Scientist: The target is the single-stranded DNA-binding protein of Amedibacterium intestinale, possibly just one domain of it.

Target sequence: MNLSVFVGNVKEKPELMETPNGKFYAKVVISVERAFQNSEGITERDDIEFIFWNGLAKPFVDGVEKGSIVSVKARVQSRKYKNTKKETKLDYEFIVEKYSILVDKK

Starting binder: ETHRDILRELRRALRGGAPDSETRAIRNRLLAKLRTTVLSARTRNQAFMIVANAIFALMDDGTPEERRIFEAQAKELIRDILNQ

Modelled complex:
């Protein structure tokens, strides 16, 4: 079992989506500040995409805008796929289990 | 006494069905301690993380209403931090 907590800013207003079989979801990029500075004294940010499924998706989409400060508790899930060269590649998804909107952008 | 000690006390009281006056008193102590704790945080992001972890810890133990009340008060603390 894996579970991680993230705090950051919503990068763009998310869009509520629907799969062909009727499940709602939203893919949300959250800009997360690193806990340390680089060699130039700058704190870098990571843009991380999270997936909100079903009953989490609509309330989150309705509750945020670009720049909203949010917290998410997410698990990491792997995904294997084949590229155009038929090579098996590994990718990762961050699946939201819980969230809290800390600051609604005005 | 740390904010985590008070949080543990609140979670126990909620699991045990304590009266609203008792849980409110513990919650107020928790919020006061969180304010002190986040003022000593090295970064704003660390302060937000401390608050977020407290919110998530209560999501499993309280009623939906108790979680909503705590979350609302914790978000008010976040806004106060941002306006400093």
């Amino acid at each position: 079992m894996n579970l991680s907590v993230f705090v950051g800013n919503v990068k763009e207003k998310p869009e509520l989506m629907e799969t062909p079989n009727g499940k709602f979801y939203a893919k949300v990029v959250i800009s997360v500040e690193r806990a340390f500075q680089n060699s130039e004294g700058i704190t870098e940010r990571d843009d991380i995409e999270f997936i909100f499924w079903n009953g989490l998706a609509k309330p989150f989409v309705d509750g945020v805008e670009k720049g909203s400060i949010v917290s998410v508790k997410a698990r990491v899930q792997s995904r294997k796929y084949k590229n155009t060269k038929k090579e098996t590649k590994l990718d990762y998804e961050f699946i939201v289990e819980k969230y809290s909107i800390l600051v609604d952008k005005k | 006494e740390t904010h985590r000690d008070i949080l543990r006390e609140l979670r126990r009281a909620l699991r045990g069905g304590a009266p609203d006056s008792e849980t409110r008193a513990i919650r107020n102590r928790l919020l006061a301690k969180l304010r002190t704790t986040v003022l000593s945080a090295r970064t704003r992001n660390q302060a937000f993380m401390i608050v977020a972890n407290a919110i998530f810890a209560l999501m499993d133990d309280g009623t939906p209403e108790e979680r909503r009340i705590f979350e609302a008060q914790a978000k008010e603390l976040i806004r106060d931090i941002l306006n400093q």

Colleague: Every structure and outcome here comes from computer prediction, not from measurement.

Scientist: The first design changes the binder at A52→W and D60→E. What do the original residues touch?

Colleague: A52, in helix 3, grazes the target's V7 and S71, and the loop residue D60 forms a salt bridge with its K98. The modelled interface deteriorates sharply, leaving no reliable pose. Tryptophan may be too bulky here, but the longer acid could also contribute. The starting binder remains our template, the best design so far.

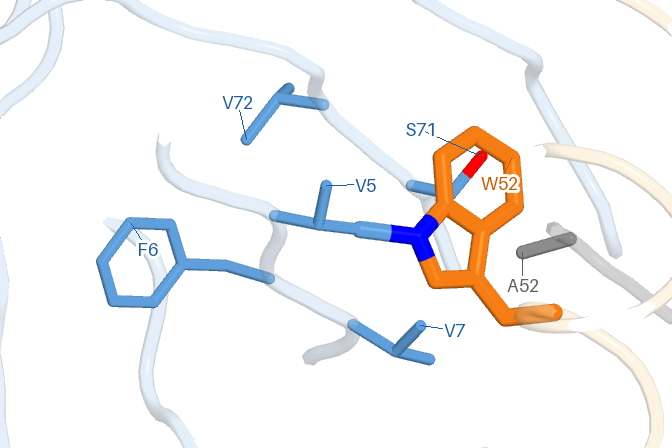
A52→W near target V5, V7 and S71, with the old side chain gray, the new one orange and target residues blue. In every panel, a dashed line is a polar contact in that particular model; a bond that most other predictions lack is treated as absent in the text.

Scientist: What about M49→F, N53→V and K75→M?

Colleague: In helix 3, M49 rests against target V5, F6 and V7, while N53 brushes V5. K75, in helix 4, hydrogen-bonds to the target backbone at I101. The combination is computed to be strongly unfavorable, with no dependable placement. Methionine cannot replace lysine's hydrogen bond, though that is only one possible cause.

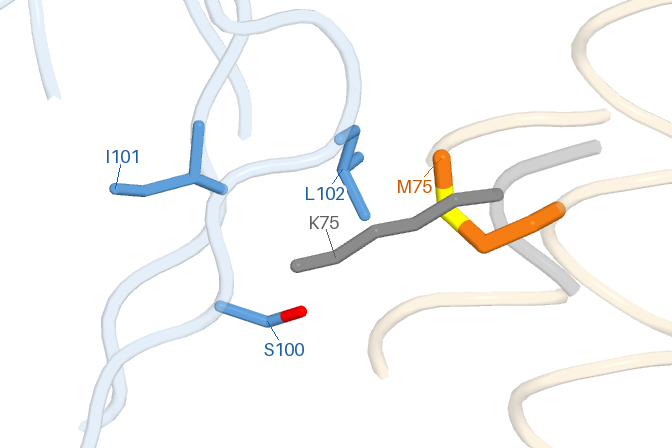
K75→M beside target S100, I101 and L102.

Scientist: And N45→M with R79→W?

Colleague: N45, in helix 3, lies against target E33, and R79, in helix 4, has no lasting partner. The pair is predicted to be neutral. M45 keeps the E33 contact and W79 reaches target V103, so an added hydrophobic contact need not bring a gain. Neither change is kept.

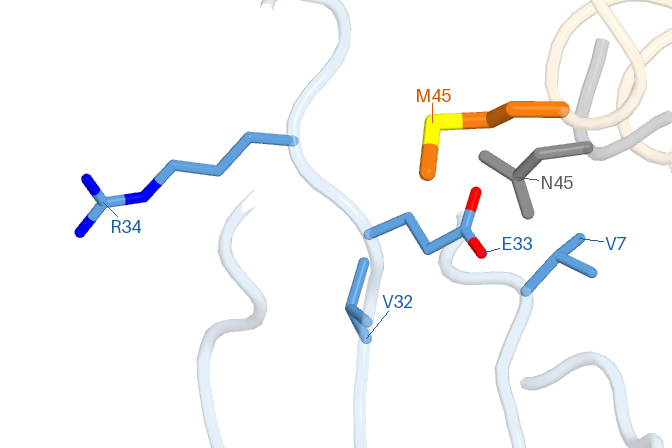
N45→M near target V32, E33 and R34.

Scientist: How does I78→Y do alone?

Colleague: I78, in helix 4, only skims target L102 and V103. This design underperforms badly in silico and finds no convincing pose. Perhaps a large ring with a polar tip fits poorly beside those aliphatic side chains, or disturbs the binder's own packing.

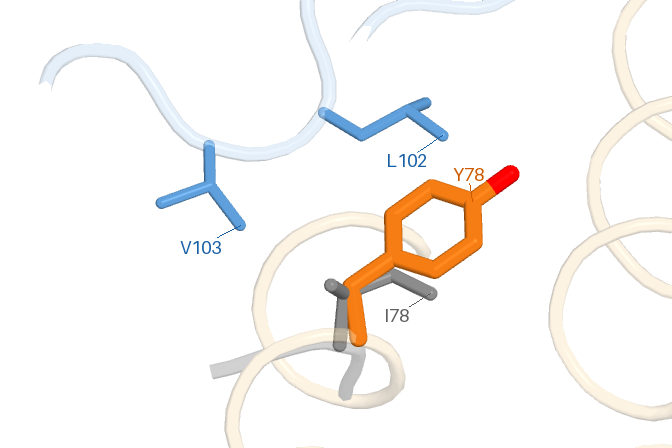
I78→Y beside target L102 and V103.

Scientist: Suppose helix 4 takes E71→W and L82→F.

Colleague: E71 hydrogen-bonds to target S100, and L82 leans on target V103. These changes are expected to hurt greatly, and the binder's position becomes uncertain. Losing the carboxylate or crowding the target with rings could each explain it.

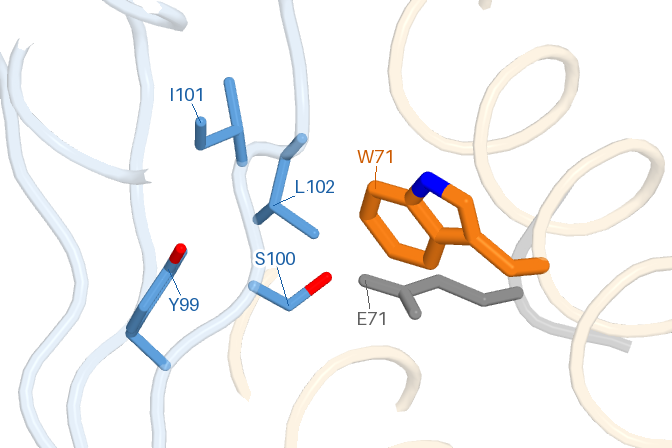
E71→W overlaid on the template's pose, near target Y99, S100 and I101.

Scientist: What happens with N53→K, F56→L and K75→E?

Colleague: N53 lightly touches target V5, and K75 bonds to the backbone of target I101. F56, in helix 3, spreads over the target's V5, S71, V72, K73, K98 and Y99. The set is predicted to be highly deleterious, without a trustworthy pose. It removes a broad aromatic face and reverses a charge, and those effects can't be separated.

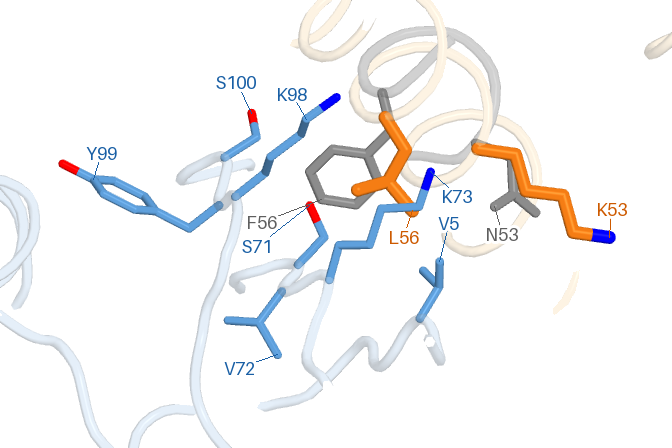
F56→L and N53→K overlaid on the template's pose, near target V5, S71, K73 and K98.

Scientist: How about just A52→G?

Colleague: That removes the methyl group grazing target V7 and S71. The modelled interface deteriorates, less severely than with the tryptophan design, though the pose is again unreliable. Alanine may fill a small space while steadying the helix, and glycine would do neither.

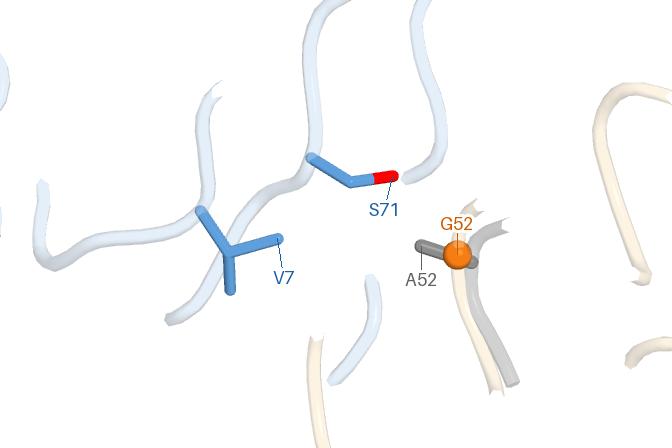
A52→G beside target V7 and S71.

Scientist: Take F48→D, I55→L and K75→S together.

Colleague: In helix 3, F48 sits against target V7 and I69, and I55 brushes target S100 and L102. K75 supplies the bond to target I101. The result is computed to be very unfavorable, with no settled pose. Placing an acid against a hydrophobic patch is probably costly, although the other changes may share responsibility.

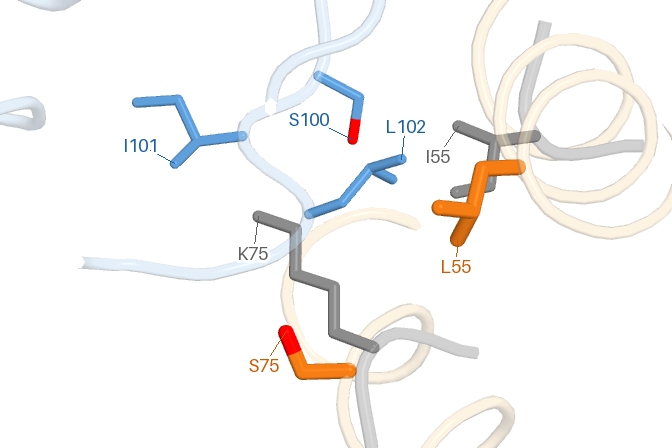
K75→S and I55→L overlaid on the template's pose, near target S100, I101 and L102.

Scientist: What does K75→V do by itself?

Colleague: It replaces the lysine that reaches the target backbone at I101. This change alone is expected to hurt substantially, and no clear pose emerges. The template likely relies on a long, positively charged hydrogen-bond donor here, which would also fit the methionine, glutamate and serine designs.

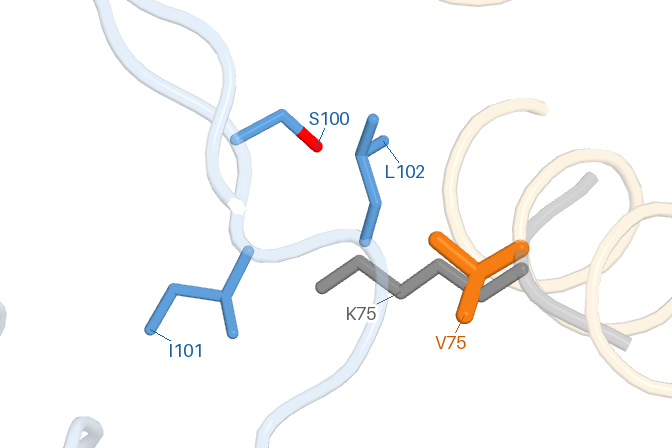
K75→V near target S100, I101 and L102.

Scientist: And F56→M?

Colleague: The original ring covers target V5, the stretch from S71 to K73, and K98 and Y99. Methionine underperforms by a wide margin in silico, giving no credible placement. Hydrophobicity alone seems insufficient, perhaps because a flexible chain cannot cover the strands as a flat ring does.

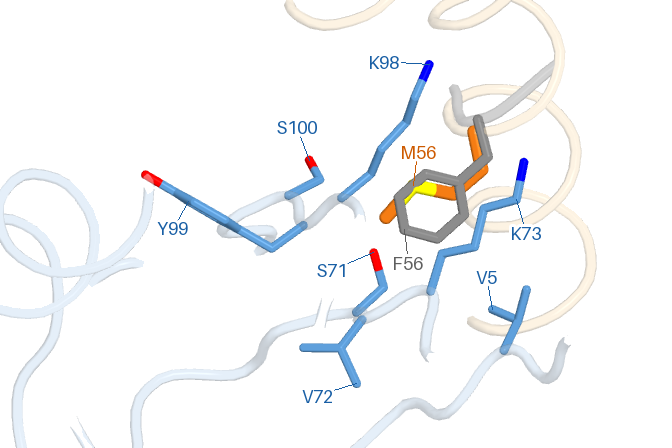
F56→M among target V5, S71, K73, K98 and Y99.

Scientist: What about F56→T?

Colleague: Threonine replaces the same ring, between target V5, S71 and K98. It is predicted to be strongly deleterious, and the pose is again unresolved. A short, branched side chain presumably leaves much of that surface uncovered.

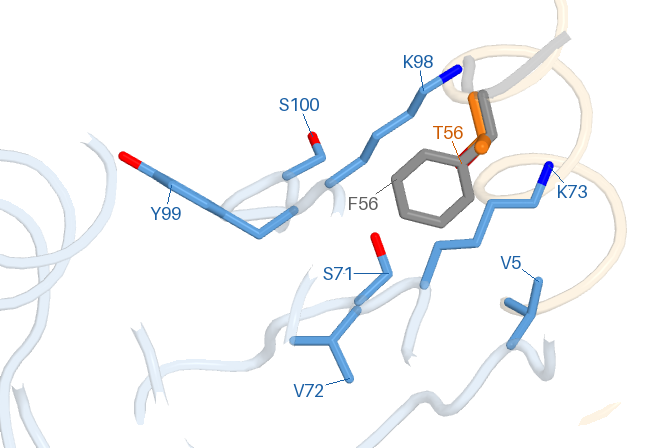
F56→T overlaid on the template's pose, among target V5, S71, K73 and K98.

Scientist: How do D60→N and R79→Y fare?

Colleague: D60 pairs with target K98, while R79 has no regular contact. The modelled interface deteriorates greatly, with no firm pose. Since a ring at 79 was tolerated in the R79→W design, the lost negative charge is the likelier cause, but no design isolates it.

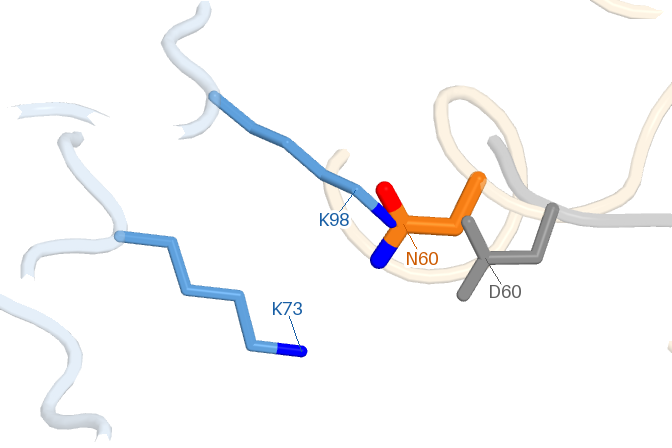
D60→N overlaid on the template's pose, near target K73 and K98.

Scientist: Consider A52→R, K75→Q and L82→Y.

Colleague: On the target, A52 grazes V7 and S71, K75 bonds to the I101 backbone, and L82 meets V103. Together the changes are computed to be heavily unfavorable, and the binder cannot be placed reliably. Glutamine can donate a hydrogen bond but lacks lysine's reach and charge, and the larger residues at 52 and 82 may add crowding.

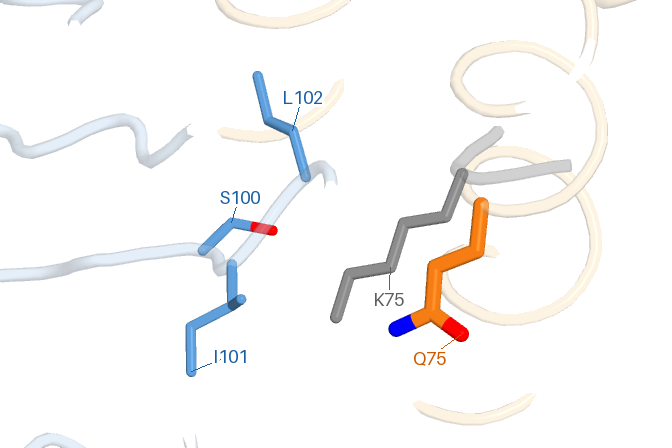
K75→Q overlaid on the template's pose, near target S100, I101 and L102.

Scientist: What about A41→S with M59→D?

Colleague: A41, in helix 3, has no lasting target contact, and the loop residue M59 lies against target K98. This design outperforms the template by a wide margin in silico and replaces it.

S41 hydrogen-bonds to target E33, while D59 has no consistent partner. The pose also shifts. Binder L31 now meets target L102, binder R35 bonds to that residue's backbone, and binder F48 trades target V7 for V103. Binder M49 loses target V5, and binder F56 loses target Y99. The new hydrogen bond and seating may explain the gain, but neither change can be credited alone.

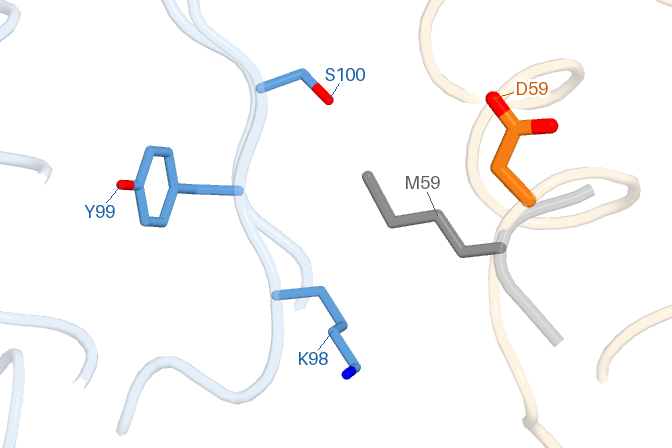
M59→D near target K98, Y99 and S100.

Scientist: On that template, what does F56→Y do?

Colleague: F56 now covers target V5, S71, V72, K73 and K98. The change is predicted to be beneficial and joins the template. Tyrosine keeps that packing and adds hydrogen bonds to both the backbone and side chain of target S71. Unlike leucine, methionine or threonine, it preserves the ring, and its hydroxyl appears to suit the polar part of the site.

Nearby, binder D59 gains a salt bridge to target K98, and binder D61 packs against that lysine. There are possible costs: binder D60 loses target K73 and K98, binder I69 loses target M1, and binder E66 approaches the like-charged target E97.

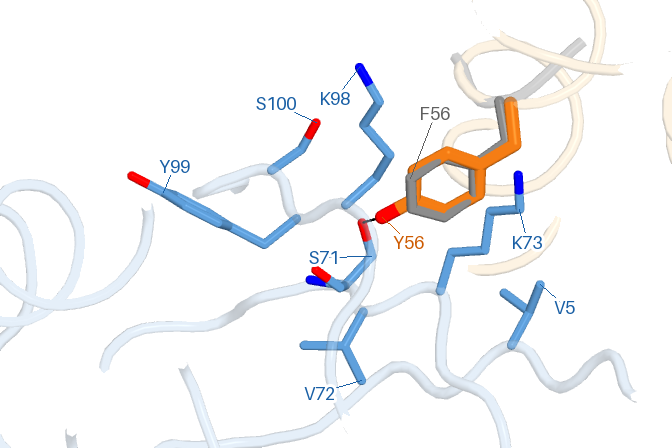
F56→Y among target V5, S71, V72, K73 and K98.

Scientist: And R44→L, M49→T and A52→R, all in helix 3?

Colleague: R44 skims target I69 and V103. In this template M49 rests on target V5 and V7, and A52 grazes those and S71. The changes are expected to hurt severely, leaving the pose in doubt. Arginine may not fit at 52, and threonine may not reach the valines, but the causes are entangled.

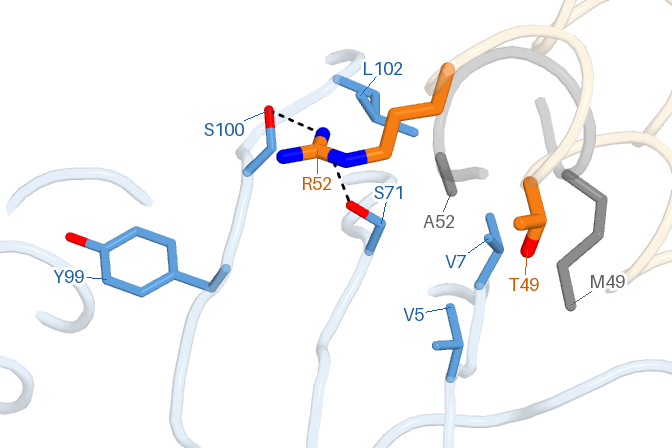
A52→R and M49→T near target V5, V7 and S71.

Scientist: How about E22→T, L34→T and G62→A?

Colleague: E22 and L34 are in helix 2, G62 is in a loop, and none touches the target consistently. The modelled interface improves, so all three enter the template. The new residues stay clear of the target too, and the only added contact is binder D59 packing against target K98. The contacts don't really explain this gain, which might come through the binder's own shape.

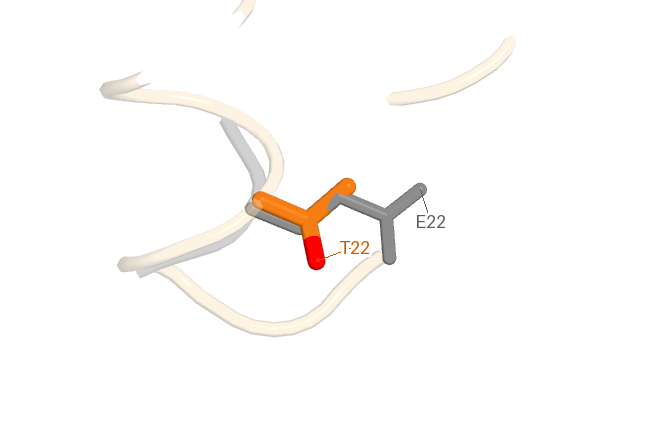
E22→T, with no target residue close enough to be drawn.

Scientist: What happens with F48→V?

Colleague: F48 now lies across target I69, L102 and V103. Valine is computed to be strongly unfavorable and is not kept. It touches target V7 instead. Binder R35 gains a bond to the target's I101 backbone, binder R44 meets target I69, and binder N45 bonds to target E33 as binder S41 lets go of it. Those contacts apparently cannot replace a ring spanning the hydrophobic patch.

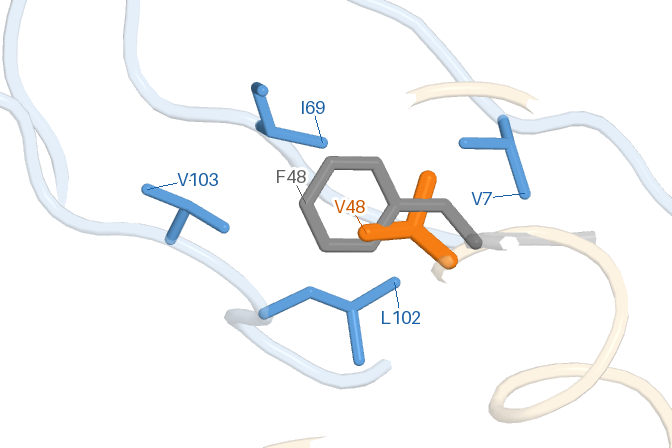
F48→V near target V7, I69, L102 and V103.

Scientist: Which design comes out best overall?

Colleague: The one carrying E22→T, L34→T, A41→S, F56→Y, M59→D and G62→A. It far outperforms the starting binder in silico, with a confidently predicted interface.

Final binder: ETHRDILRELRRALRGGAPDSTTRAIRNRLLAKTRTTVLSSRTRNQAFMIVANAIYALDDDATPEERRIFEAQAKELIRDILNQ

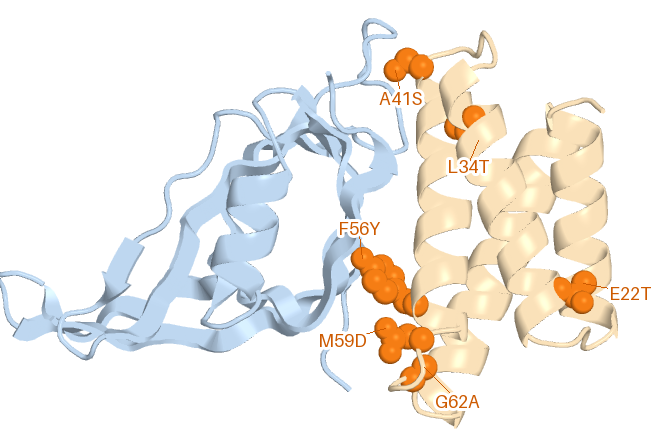
The whole final complex, with the target pale blue, the binder pale orange and side chains that differ from the start as orange spheres.

Scientist: So what does this target want from a binder?

Colleague: The predictions favor aromatic rings on helix 3 lying across the target's strands: F48 over target I69, L102 and V103, and Y56 over target V5 and K73, hydrogen-bonded to S71. Between them, alanine appears to suit binder position 52. Further hydrophobic cover comes from binder M49 on target F6 and V7, binder L31 on target L102, and binder F70 on target L3, V5 and K73.

Around that core, the best model uses polar partners. Binder S41 bonds to target E33, and binder R35 to the target's L102 backbone. The binder's acids answer the target's lysines, with D59 and D61 at K98 and E66 at K73.

The predictions argue against removing the ring at binder position 48 or 56, and against glycine, or probably anything bulky, at 52. On the starting template they also disfavor tyrosine at 78 and replacing K75, although that lysine's hydrogen bond is not among the final contacts.